User: Which surface of Asp3, an accessory Sec system protein from Lactobacillaceae, does this nanobody cover?

Target: MNFEIKWYQDNSDYFFYGSKVKFNHDKSVSFRNDIMSPGTSIVRWSSKLPFQSNRILMELPLLKRNQKYQLTVDSKSIPENKFFVLITFFDRFDNKVGMEVIKNSNQEFVYLEDAYNYQIELINKGARIIEFDKLVISDSVD

Starting nanobody: QVQLVESGGGLVQAGGSLRLSCAASGSIRFILKMGWYRQAPGKQRELVAAILVVDIINYADSVKGRFTLSRDNAKNTVYLQMNSLKPEDTAVYYCNVDSDRDYWGQGTQVTVSS

Structure prediction before any mutation:
């Protein structure tokens, strides 16, 4: 599997208060915010099971429990290395059951056994500018 | 279940210092955020200082440069060193831990007299 996660103007949940956001022709995103506190979520993607016959574009793929995946992060910040990616896992009652902090541009994670859905967030760590292209979820290769 | 134990509040003159402590114990699988909020009478509870995953520390603008949050990595304990206290800092200070859900301490009173 190879699933590309993009930041779309109409479909993505992102921080816009005090933000300047440019959706580029190559479908990358230039994000600027000089007043955002560290630890604030810049953009969020949520899994949603198609079980409810929803016509909304699926933001995140369906993943198998206890399976390893790789997350590739194609994004840069100014100053450098001033963001990270957070994966949060939820049970069927929307209680958080775990998390994974992604600091490297390529990092493995395991989809937790007791998770029913998950979200992925790009978290500010002191960036003024983010140049975002994509995240990629792929099968882990042993 | 998470239990929070707060200490260190009290009465102090303006310009003085206090150190608050909060220890978290119990069945903790992970901690997303740990820190302090405060609430003055008739006001909403507001963030004072918090340490988040990857050691991000956020301070309210009103306390920057005067308050310092630190963590004891071994004990799931945070400390709030409050210097140059002002009457405006008078409030009940609540410890907060964000894990599977939000947990709150009982609160400790800080009173700063002129």
């Amino acid at each position: 599997m190879n699933f590309e996660i993009k930041w779309y103007q109409d479909n993505s949940d992102y921080f816009f208060y005090g933000s300047k956001v440019k959706f580029n022709h190559d479908k990358s995103v230039s994000f600027r915010n000089d007043i955002m506190s560290p630890g604030t979520s810049i953009v969020r993607w949520s899994s949603k099971l198609p079980f409810q016959s929803n016509r909304i574009l699926m933001e995140l793929p369906l993943l198998k429990r206890n399976q390893k995946y790789q997350l590739t992060v194609d994004s840069k910040s100014i100053p450098e290395n001033k963001f990270f990616v957070l994966i949060t896992f939820f049970d069927r009652f929307d209680n958080k059951v775990g998390m994974e902090v992604i600091k490297n541009s390529n990092q493995e994670f395991v989809y937790l056994e007791d998770a029913y859905n998950y979200q992925i967030e790009l978290i500010n760590k002191g960036a003024r500018i983010i140049e975002f292209d994509k995240l990629v979820i792929s099968d882990s290769v042993d | 279940q998470v239990q929070l134990v707060e200490s260190g509040g009290g009465l102090v003159q303006a310009g003085g210092s206090l150190r608050l402590s909060c220890a978290a114990s119990g069945s903790i699988r992970f901690i997303l955020k740990m820190g302090w909020y405060r609430q003055a009478p008739g006001k909403q509870r507001e963030l004072v200082a918090a340490i988040l995953v990857v050691d991000i520390i956020n301070y309210a603008d009103s306390v920057k440069g005067r308050f310092t949050l630190s963590r004891d990595n071994a004990k799931n304990t945070v400390y709030l060193q409050m210097n140059s206290l002002k009457p405006e800092d008078t409030a009940v200070y609540y410890c907060n831990v964000d894990s599977d859900r939000d947990y709150w301490g009982q609160g400790t009173q800080v009173t700063v007299s002129s």

Expert: It covers a largely nonpolar patch of strands, including the target's F84, V97, G98 and M99, bordered by loops bearing P38, G39, K96, K103, D114 and K125. The nanobody, numbered sequentially along its chain, meets the patch with CDR1 and CDR2 and adds salt bridges from CDR1 and CDR3. Every structure and outcome here is computed, with no binding measurements behind it.

User: Assess whether L32I+L52N+D100N damages binding.

Expert: It does; predicted binding suffers badly. The binder's L32 in CDR1 rests on the target's K96 and M99, while L52 in CDR2 grazes target G39 and D100 in CDR3 grazes target K96. The variant has no reliable placement, and no single change can be blamed. The starting design remains the incumbent, the best so far.

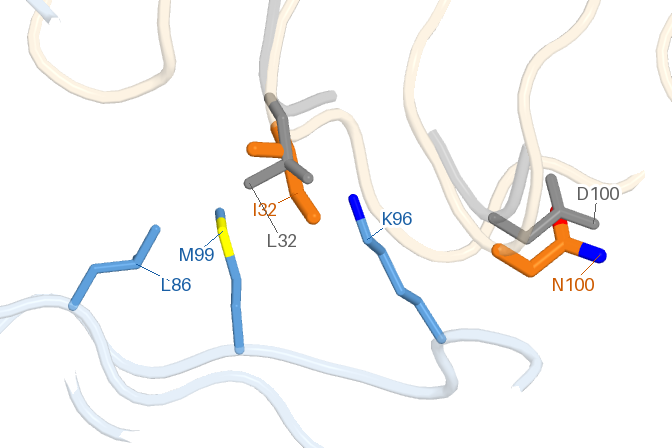
L32I and D100N near target L86, K96 and M99, with old side chains gray, new ones orange and target residues blue. These views use one predicted model apiece and draw its polar contacts as dashes; the text goes by what most predictions agree on, which may be fewer bonds.

User: Does L52F+I56V strengthen or weaken the complex?

Expert: It strengthens the modelled complex and becomes the incumbent. In CDR2, F52 lies against target G39, plausibly because glycine leaves room for a flat ring. The smaller V56 keeps target P38 and K125 but gives up G39 and F84. Elsewhere, binder L32 trades target K96 for L86, N58 packs against target P38, and D100 gains a backbone hydrogen bond with target K96. The two changes share the credit.

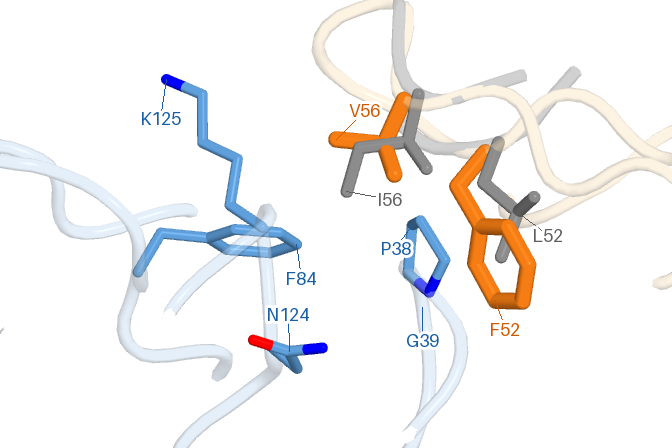
L52F and I56V beside target P38, G39, F84 and K125.

User: In your opinion, does R29V+D98Q push affinity up or down?

Expert: Down, and steeply, in the prediction. The binder's R29 in CDR1 pairs with target D114 and both touches target V97 and hydrogen-bonds to its backbone. Its D98 in CDR3 pairs with target K96. Two neutral replacements remove both salt bridges, which may explain why no convincing complex emerges.

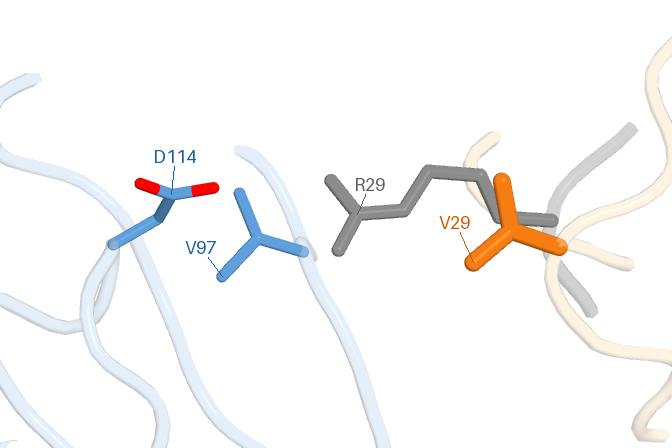
R29V beside target V97 and D114.

User: Is F52Y+V56A+D98Y bad news for binding?

Expert: Yes, the prediction is very bad news. The changes add a hydroxyl to the ring on target G39, trim the side chain against target P38 and K125, and remove the charge facing target K96. The binder's position becomes uncertain, and any of the three could be responsible.

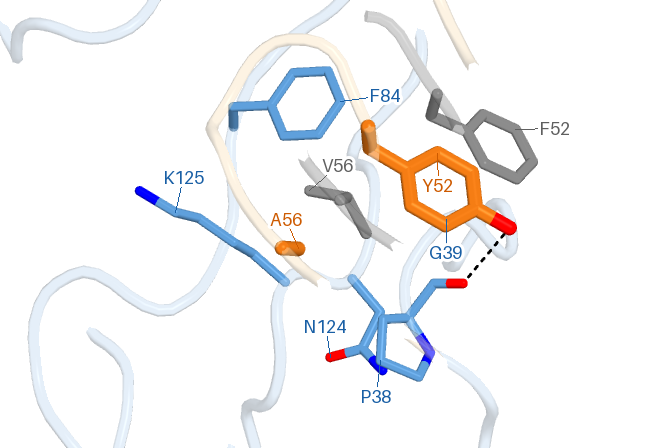
F52Y and V56A near target P38, G39 and K125.

User: Assess whether R29K damages binding.

Expert: It does; predicted binding suffers. Lysine keeps the charge but holds no steady target contact, and binder N58 also slips off target P38. Arginine's longer reach and forked tip probably let it engage target D114 and the V97 backbone together.

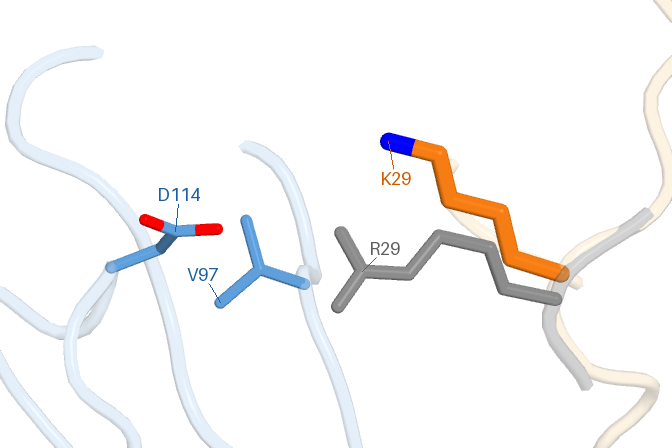
R29K with target V97 and D114.

User: Does R29P+F30Y+L32F strengthen or weaken the complex?

Expert: It greatly weakens the predicted complex, leaving no dependable arrangement. Proline cannot supply arginine's polar bonds. The binder's F30, which covers target K96 through M99, gains a hydroxyl, and L32, on target L86 and M99, grows bulkier. These CDR1 effects cannot be separated.

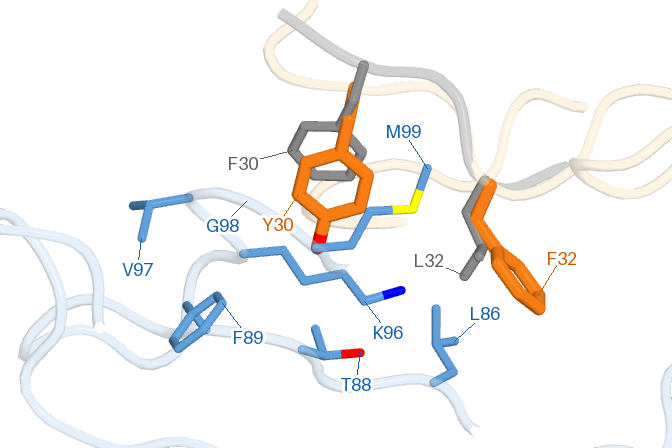
F30Y and L32F, laid onto the incumbent's pose, near target L86 and K96 through M99.

User: Does F52N+V56I+D100N push affinity up or down?

Expert: Far down, by the prediction, with no trustworthy docking. The ring on target G39 goes, position 56 regains its original isoleucine, and position 100, whose backbone bonds to target K96, loses its charge. N52 and N100 also appear together in the first design, so either is suspect.

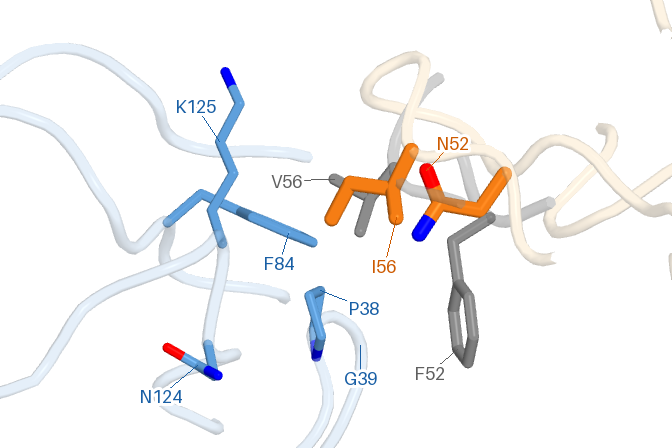
F52N and V56I near target P38, G39, F84 and K125.

User: Is D100S bad news for binding?

Expert: No, it is predicted to be good news, and this design becomes the incumbent. Serine keeps the backbone hydrogen bond with target K96, and the binder's neighbouring R101 gains a hydrogen bond to target N95. The acid is evidently dispensable, and a smaller side chain may let CDR3 settle more comfortably.

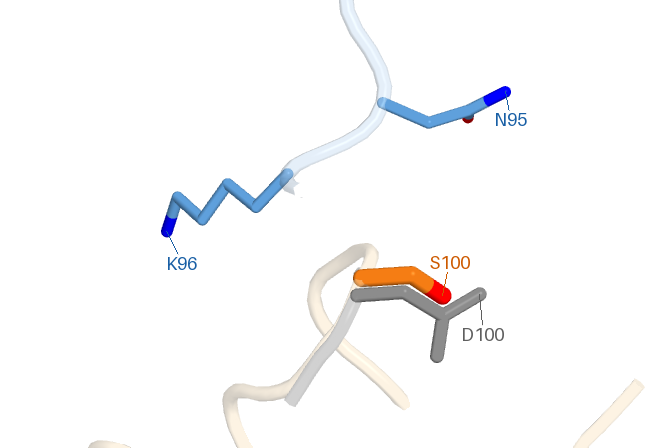
D100S beside target N95 and K96.

User: Assess whether F30M+V53P+D102L damages binding.

Expert: It doesn't; predicted binding improves, and all three changes enter the incumbent. The flexible M30 keeps target K96, G98 and M99 but releases V97. In CDR2, P53 retains valine's contacts with target M99 and V101 and adds F84, while binder V54 loses target V101. Position 102 in CDR3 has no steady contact before or after. Proline may fit the nonpolar patch well, but its contribution is not isolated.

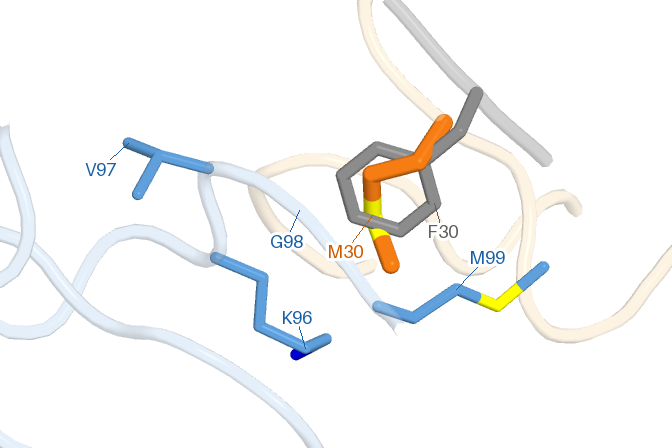
F30M against target K96, V97, G98 and M99.

User: Does D98Y strengthen or weaken the complex?

Expert: It weakens the modelled complex severely, leaving no credible placement. Tyrosine is bulky and cannot replace the salt bridge to target K96. This change alone could account for the earlier decline with F52Y+V56A+D98Y, so the other two remain unjudged.

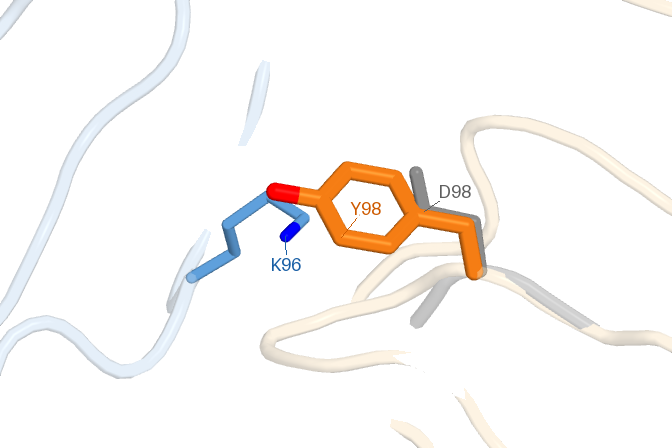
D98Y, laid onto the incumbent's pose, beside target K96.

User: What is your view of F52D+S99P: affinity up or down?

Expert: Predicted affinity falls sharply, and the binder's position is unresolved. Aspartate puts a charge where a ring covers target G39. Proline replaces a CDR3 serine that only brushes target K96, but could distort the loop between the binder's D98 and S100. Either might be costly.

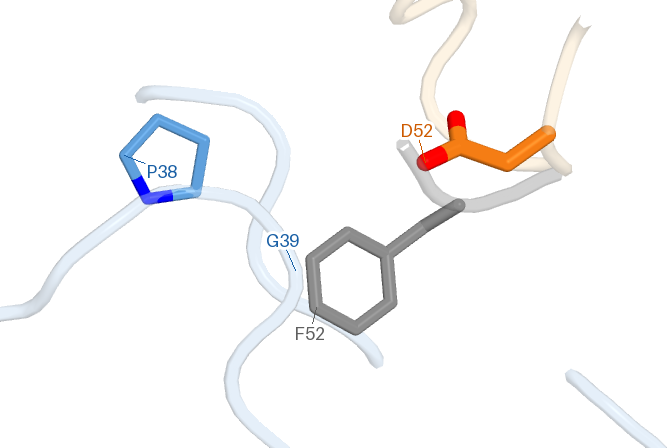
F52D near target P38 and G39.

User: Is R29F+F52L bad news for binding?

Expert: Yes, very bad news in the prediction. F29 still touches target V97 but loses the backbone hydrogen bond and the salt bridge to target D114. L52 still sits on target G39, and binder N58 gains a hydrogen bond to the target's P38 backbone. Arginine's lost bonds are the likelier cause, though the smaller residue at 52 may contribute.

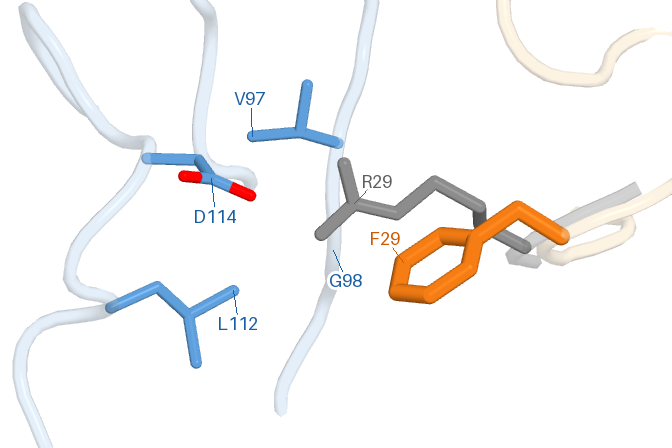
R29F among target V97, G98, L112 and D114.

User: Assess whether R29E damages binding.

Expert: It does; predicted binding suffers heavily. Glutamate makes no steady contact, and target D114 would be expected to repel it. Other contacts shift too: binder M30 trades target M99 for V97, L32 loses target L86, and N58 swaps packing on target P38 for a hydrogen bond to its backbone.

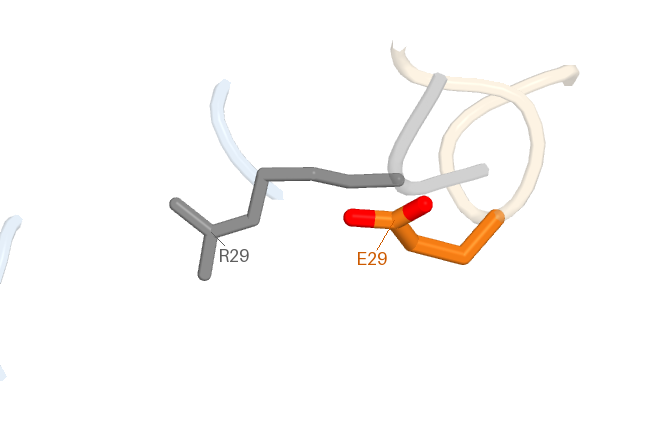
R29E, with the old binder laid onto the new pose and no target residue close enough to draw.

User: Does M30H strengthen or weaken the complex?

Expert: It weakens it greatly in the prediction, and no reliable binding mode remains. Methionine lies across target K96, G98 and M99, as phenylalanine does in earlier designs. Since a ring can fit there, histidine's polarity is a likelier problem than its size.

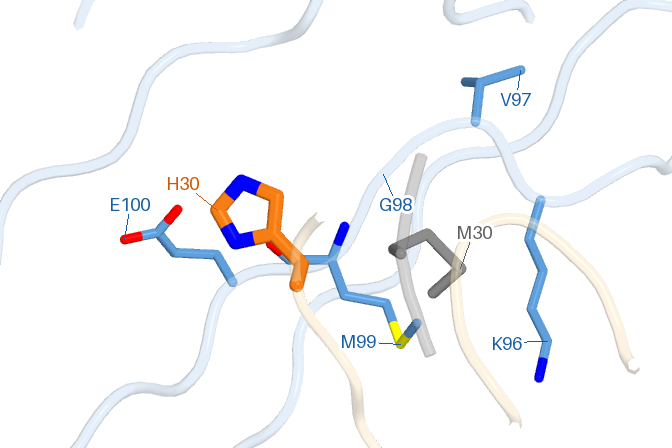
M30H near target K96, V97, G98 and M99.

User: Would F52N+R101K push affinity up or down?

Expert: Well down, as computed. N52 only skims target G39 and F84, K101 grazes target N95 where arginine makes a hydrogen bond, and binder P53 loses target F84. Both sites loosen, so the blame is uncertain, although every design carrying N52 so far fares poorly.

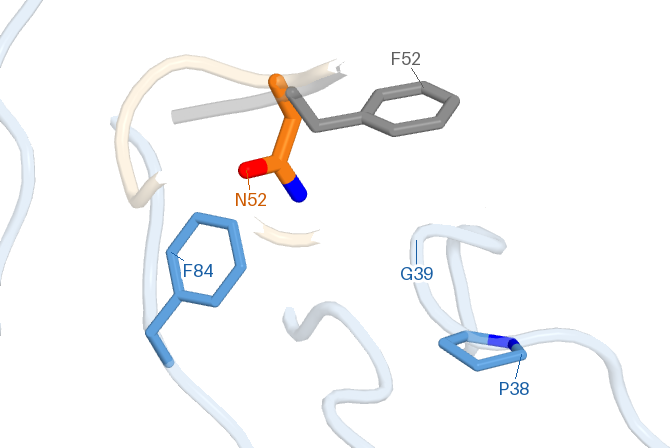
F52N near target P38, G39 and F84.

User: Is D98Q bad news for binding?

Expert: Yes, the predicted loss is large, with no convincing complex. Glutamine can form hydrogen bonds but has no charge to pair with target K96. Alongside the tyrosine result, this suggests the salt bridge itself matters, and it could suffice to explain the R29V+D98Q outcome.

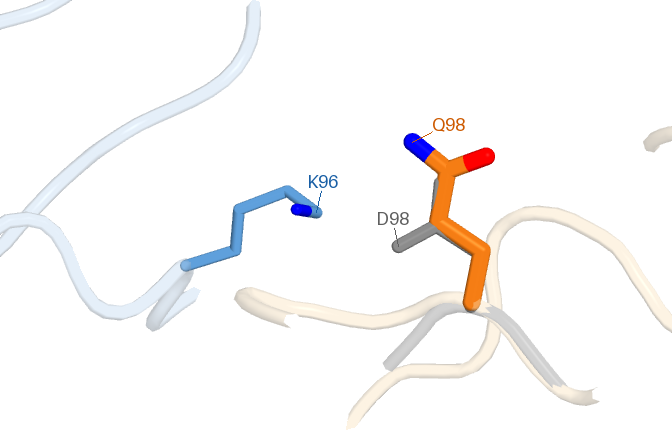
D98Q, laid onto the incumbent's pose, facing target K96.

User: Assess whether L32W damages binding.

Expert: It doesn't; predicted binding is about the same, so the incumbent keeps its leucine. Tryptophan retains target L86 and M99 and reaches F84 and I123, but gives up K96, while binder P53 loses target F84. The gains and losses may simply cancel.

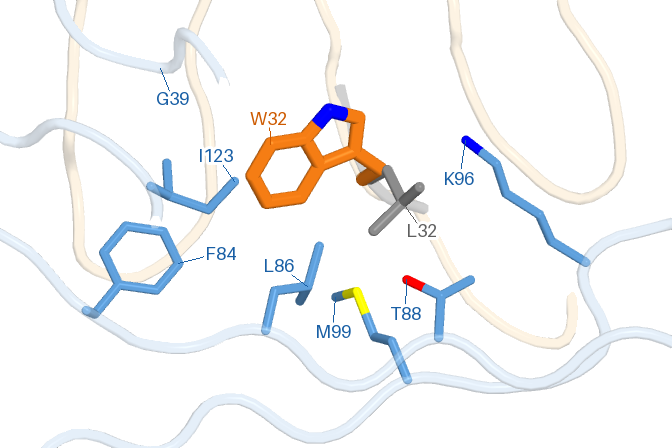
L32W among target F84, L86, K96, M99 and I123.

User: Which design comes out best, and what does this target want?

Expert: The best carries F30M+L52F+V53P+I56V+D100S+D102L. It is predicted to bind far better than the start, with a confidently modelled interface.

Final nanobody: QVQLVESGGGLVQAGGSLRLSCAASGSIRMILKMGWYRQAPGKQRELVAAIFPVDVINYADSVKGRFTLSRDNAKNTVYLQMNSLKPEDTAVYYCNVDSSRLYWGQGTQVTVSS

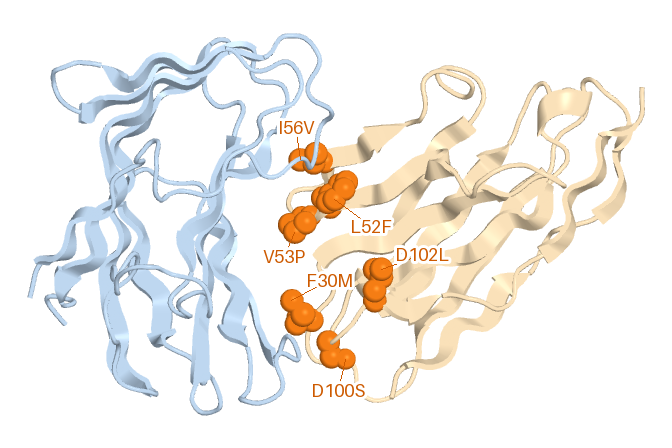
The whole final complex, with the target pale blue, the binder pale orange and side chains that differ from the start as orange spheres.

The predictions favor two charged anchors on the binder: R29, reaching target D114 and the V97 backbone, and D98, paired with target K96. They also favor nonpolar coverage, with methionine or phenylalanine at binder position 30 over target G98 and M99, and leucine or tryptophan at 32 against target L86 and M99. In CDR2, the favored set is F52 on target G39, P53 and V54 around target F84, and V56 and N58 by target P38, though none is tested alone. In CDR3, serine is preferred to aspartate at 100, where the backbone bonds to target K96 and the adjacent R101 can reach target N95.

The predictions argue against replacing either anchor, even swapping arginine for lysine, and against histidine at 30. Small polar or acidic residues at 52 also look unfavorable, though that evidence comes only from combined changes.